The starting design was a 69-residue minibinder with three helices, set against a Paenibacillus sigma factor, or possibly one domain of it.

Target: MDVTKEVKRAQKGSRQAFERLIQANKVVMYQVAKTILKRDADCEDAIQEAIIRSFEKIQTLREATYFKTWLLRILINECNQNFPKMTLDRTIKVLTDVIEENRTELFHVITVNPEITMACQ

Starting binder: DEEKLQEADKKIAEIMEKVEKKSGEDRIKYAKEAIAEFIEYVNDLDSDEKSEDIKMLIILLIIYLKNNQ

Helix 1 lay along the target from T60 to R73. Helix 3 met hydrophobic target residues including I76, L88 and L95, while helix 2 reached toward the target's C-terminus. Structures and binding outcomes alike were computed, not measured. Each design was compared with the baseline, the best design up to that point.

## Design 1: K55→M/M56→H

Predicted affinity was roughly maintained after K55→M/M56→H. In helix 3, M55 touched target L88 as the lysine had. H56 gave up methionine's contacts with target T69, L72 and R73, but kept I76, reached F83 and hydrogen-bonded to N77. Gains and losses may have balanced as the binder shifted. The start remained the baseline.

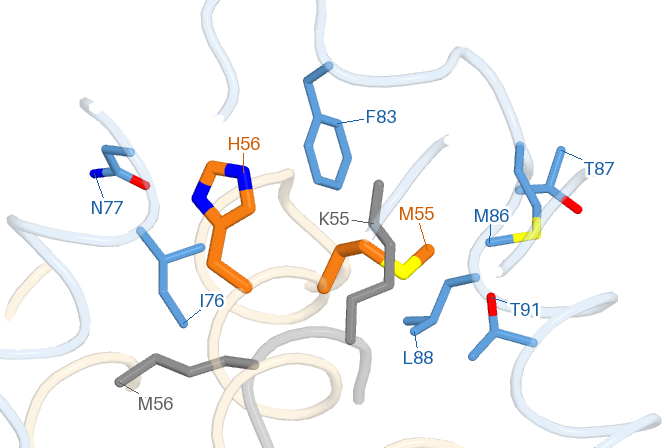
K55→M/M56→H near target I76, N77 and L88, with the old binder overlaid on the new pose (old side chains gray, new orange, target blue). Throughout, dashed lines are the polar contacts of just the one model drawn; only those that persist from model to model count as bonds in the text.

## Design 2: I12→N

The I12→N variant was predicted to lose much affinity. The helix 1 isoleucine had rested against target T69, and with asparagine no reliable placement emerged. A polar amide probably replaced that hydrophobic contact poorly. The mutation was dropped.

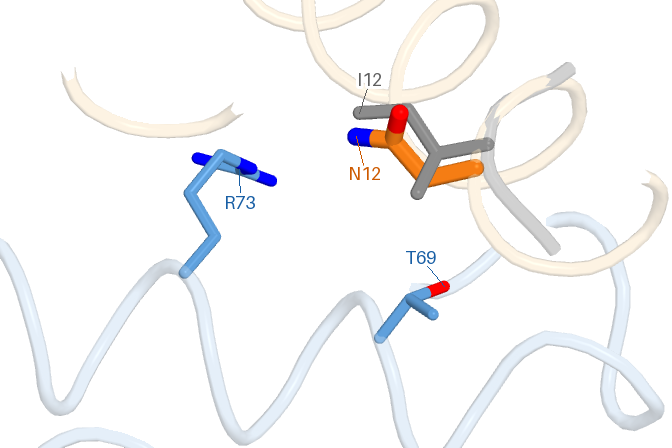
I12→N beside target T69 and R73.

## Design 3: E2→T/Q6→V

E2→T/Q6→V greatly destabilized the modeled complex. Binder E2 had only grazed the target, and T2 met its R62. Q6 had hydrogen-bonded to the target backbone at T60 and R62, which valine's side chain cannot do; V6 touched only target Y66. Those lost bonds were a plausible cause, though neither mutation was tested alone. Both were discarded.

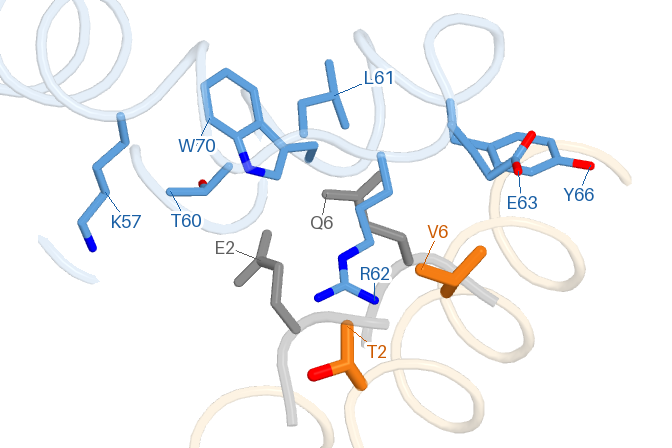
E2→T/Q6→V with target T60, R62, Y66 and W70.

## Design 4: I59→F

After I59→F, the binder was expected to bind less tightly. Isoleucine had sat against target I76, whereas phenylalanine met T91 in a shifted pose. The ring may have been too bulky for the original site, and it was not kept.

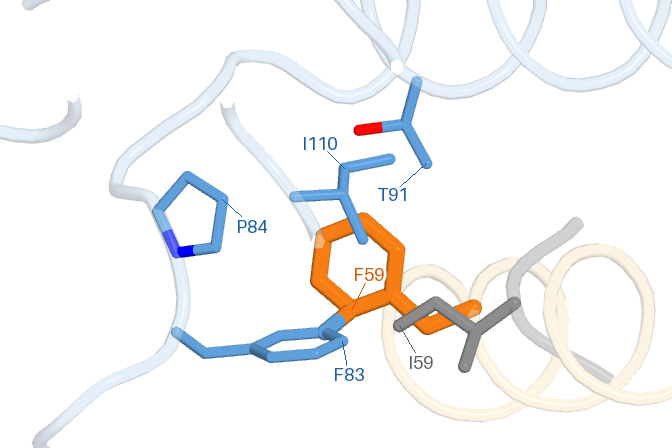
I59→F near target F83 and T91, with the old binder overlaid on the new pose.

## Design 5: E3→S/D9→S

Predicted affinity fell sharply after E3→S/D9→S, and the binder had no dependable pose. In helix 1, E3 had touched target R62, and D9 had formed a salt bridge with target R73. Removing acids that faced arginines probably mattered, but their shares could not be separated. The baseline stood.

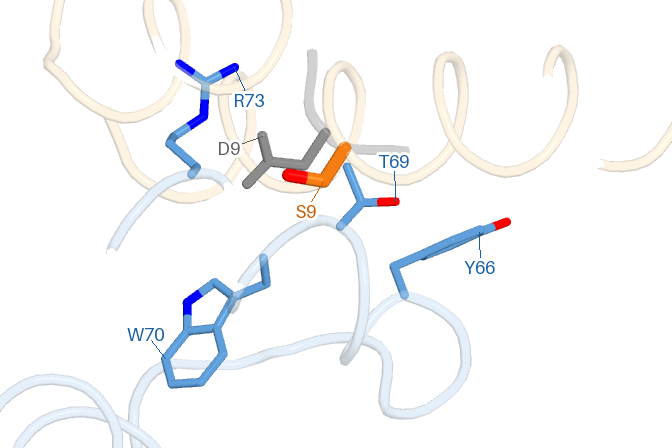
D9→S near target T69 and R73, with the variant overlaid on the earlier pose.

## Design 6: M56→A/I63→T

The M56→A/I63→T variant was predicted to gain affinity. Of methionine's target contacts, A56 kept only I76, while T63 held V32 and T35 but lost Q31. The binder resettled, bringing its I35 against target L95. Smaller side chains may have allowed a better seating, though neither could be credited alone. This became the baseline.

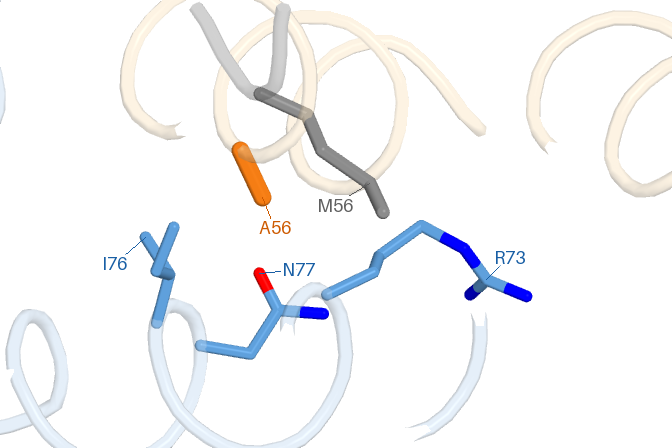
M56→A near target R73, I76 and N77, with the old binder overlaid on the new pose.

## Design 7: E3→D/T63→I/K66→R

E3→D/T63→I/K66→R stabilized the modeled complex. D3 preserved the salt bridge that E3 had by then formed with target R62. The restored I63 lay against target T35 and I36, a setting suited to a nonpolar side chain. R66 brushed target V98 and M118, where lysine had made no lasting contact. No single mutation was isolated, and all three were carried forward.

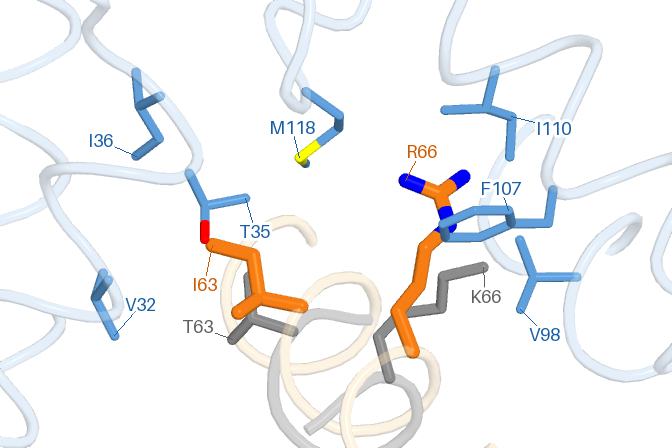
T63→I/K66→R with target T35, I36, V98 and M118.

## Design 8: L65→V

After L65→V, the binder was expected to bind more tightly. Near the end of helix 3, leucine had touched target V98 and I99, and valine retained only V98. The contacts did not explain the gain. V65 joined the baseline.

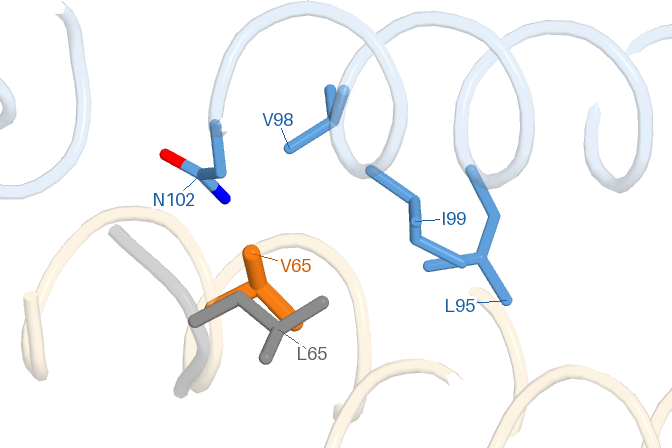
L65→V beside target V98 and I99.

## Design 9: A56→H

Predicted affinity dropped steeply after A56→H. Histidine kept target I76, reached L88 and hydrogen-bonded to N77. However, the binder moved, its D53 lost a salt bridge to target R73, and its I35 and I39 left target L95. Histidine had been tolerated in design 1, but there it replaced another large residue; the pose adopted since probably had less room. Alanine stayed.

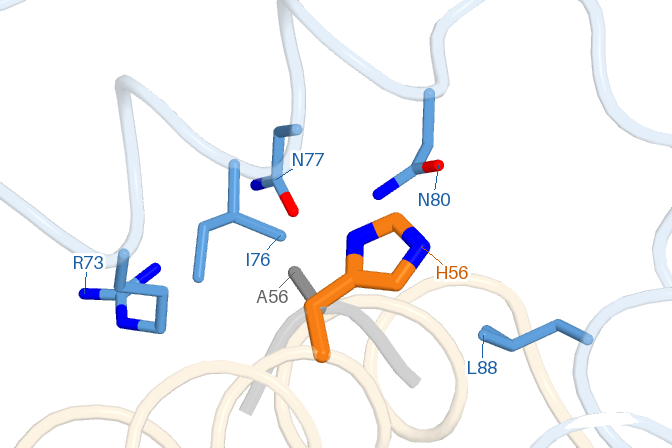
A56→H with target I76, N77 and L88.

## Design 10: K55→M

The K55→M variant was predicted to lose much affinity. Lysine had hydrogen-bonded to the target backbone at M86 and leaned on L88 and T91, whereas methionine held no stable contact. The starting design lacked that bond, which may explain why design 1 tolerated the same mutation. Lysine was retained.

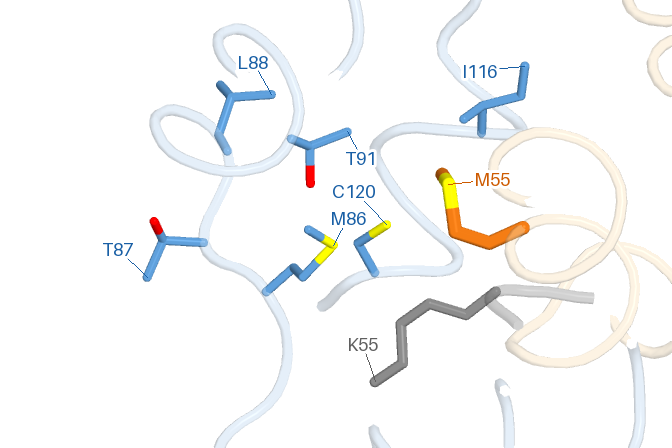
K55→M near target M86, L88 and T91.

## Design 11: A13→E/D53→Y/L57→Y

A13→E/D53→Y/L57→Y severely destabilized the modeled complex, leaving no trustworthy placement. A13 had rested on target Y66, D53 had bonded to target R73 and N77, and L57 had flanked that same arginine. Crowding or the lost salt bridge could have been responsible. None was kept.

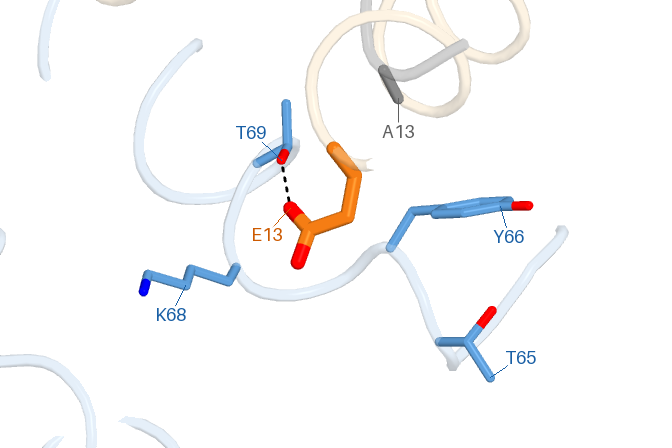
A13→E near target Y66 and T69.

## Design 12: D9→E/I59→V

After D9→E/I59→V, the binder was expected to bind far less tightly. E9 kept the salt bridge to target R73 but traded Y66 for T69, while V59 still touched target I76. Binder Q6 lost target Y66, and binder K10 lost its salt bridge to target E63. The longer acid may have disturbed helix 1, although valine could also have contributed. Both were dropped.

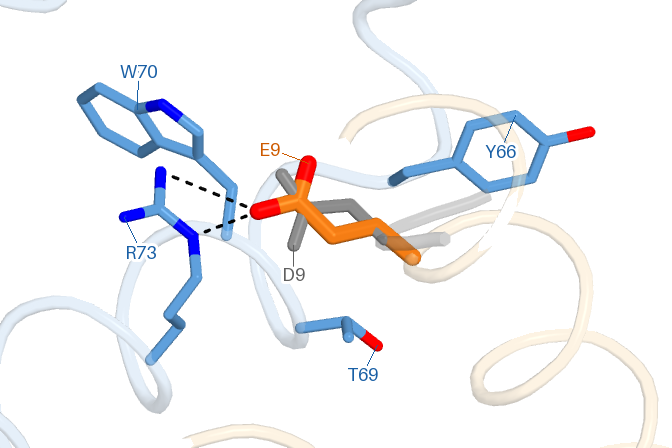
D9→E with target Y66, T69, W70 and R73.

## Design 13: D9→Q/N67→F

Predicted affinity decreased greatly after D9→Q/N67→F. Neutral Q9 made a hydrogen bond to target R73 in place of the salt bridge. F67 settled against target Q31 and V32, where asparagine had only skimmed T35. Binder Q6 lost its hydrogen bonds to the target, so the new aromatic contacts apparently did not offset a loosened helix 1. The baseline stood.

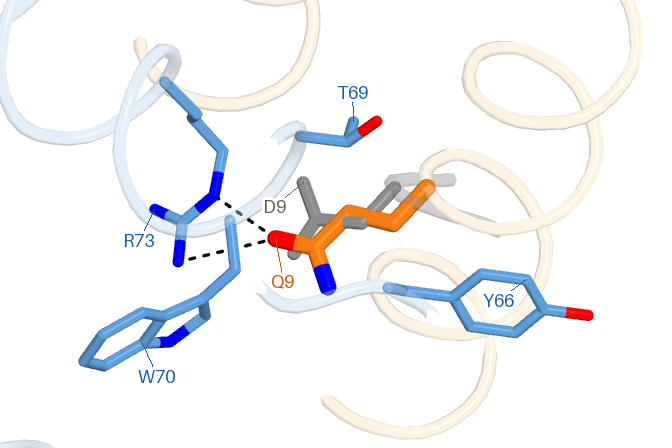
D9→Q with target Y66, W70 and R73.

## Design 14: S51→Q

The S51→Q variant was predicted to lose much affinity. Neither side chain held a steady target contact in helix 3, yet the binder moved and its Q6 and D9 left target Y66. Local contacts offered no explanation. Serine stayed.

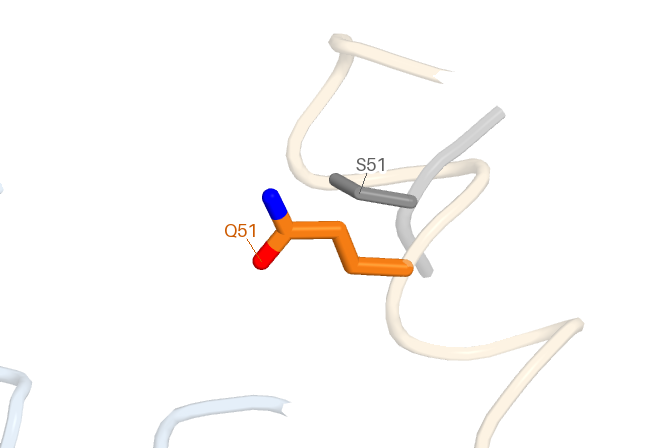
S51→Q, with no target residue close enough to draw.

## Design 15: D9→T/A56→S/I59→E

D9→T/A56→S/I59→E destabilized the modeled complex. T9 lost the salt bridge to target R73. S56 and E59 both stayed against target I76 and added hydrogen bonds to target N77 and N80, respectively. These bonds may not have repaid the lost bridge or the cost of putting a charge beside I76. All three were discarded.

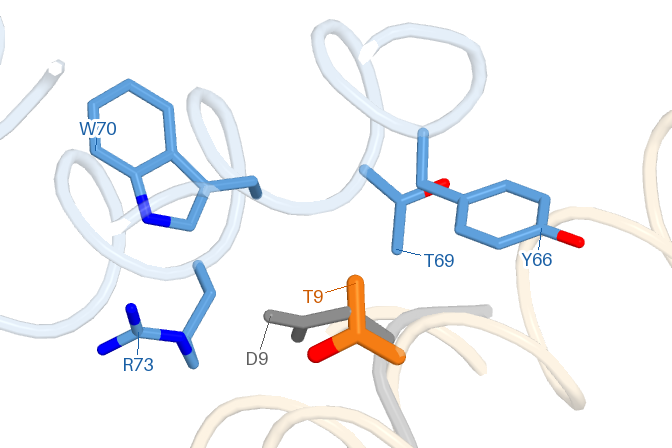
D9→T with target T69, W70 and R73.

## Design 16: K55→F/R66→M

After K55→F/R66→M, the binder was expected to bind much less tightly. F55 touched target T91, I116 and C120 but gave up L88 and the backbone bond to M86. M66 met target V98 as arginine had. The result echoed design 10, suggesting that the lysine's bond mattered, although this pair could not prove it. Neither was kept.

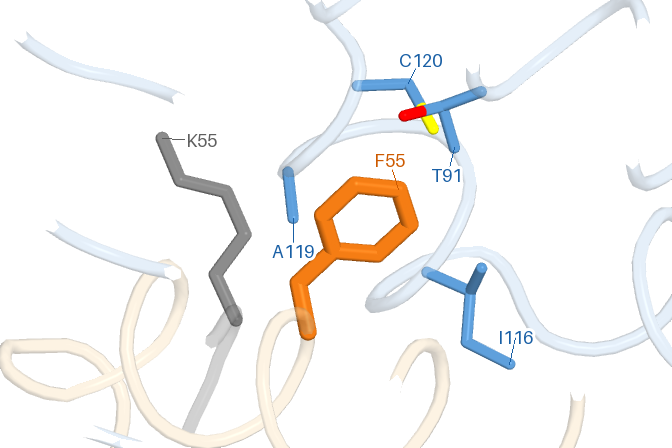
K55→F near target T91, I116 and C120, with the old binder overlaid on the new pose.

## Design 17: D53→N

Predicted affinity decreased after D53→N. Asparagine hydrogen-bonded to target R73 and N77 but could not keep the salt bridge, and the binder shifted. Because the two side chains are similar in size, the missing charge was the likely cause. Aspartate stayed.

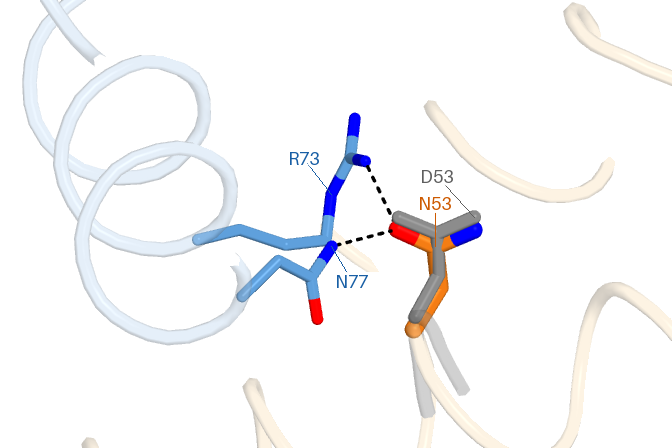
D53→N with target R73 and N77.

## What the predictions favored

The best was design 8, which differed from the start by E3→D/M56→A/L65→V/K66→R. It had a confidently modeled interface and was predicted to bind far more tightly than the start.

Final binder: DEDKLQEADKKIAEIMEKVEKKSGEDRIKYAKEAIAEFIEYVNDLDSDEKSEDIKALIILLIIYVRNNQ

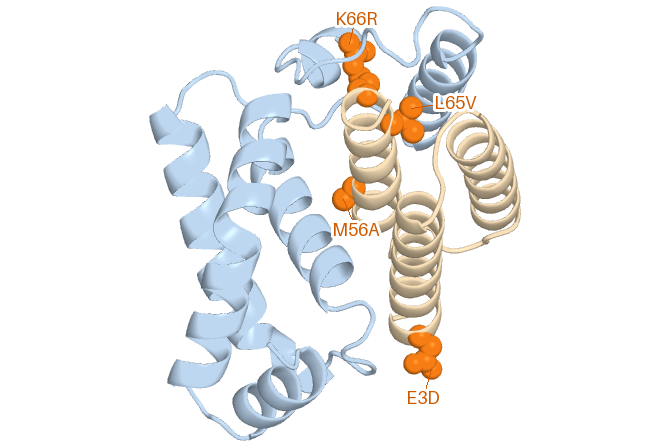
The final complex, with the target pale blue, the binder pale orange and side chains changed from the start as orange spheres.

The predictions favored aspartates at binder positions 9 and 53, both paired with target R73. Every design replacing D9 did worse, though each carried other mutations. Binder Q6 and K55 supplied hydrogen bonds to the target backbone, while D3 and K10 paired with target R62 and E63.

Elsewhere the models favored aliphatic side chains: binder I12 against target T69, a small A56 and a medium-sized I59 against target I76, and V65 against target V98. Binder I35, I39, I58, L61 and I62 surrounded target L95.

The predictions argued against asparagine at binder position 12, phenylalanine at 59 and, in the final pose, histidine at 56, glutamine at 51, a neutral residue at 53 or a nonpolar one at 55. Added contacts did not help predicted binding when they came at the expense of the established salt bridges and backbone hydrogen bonds.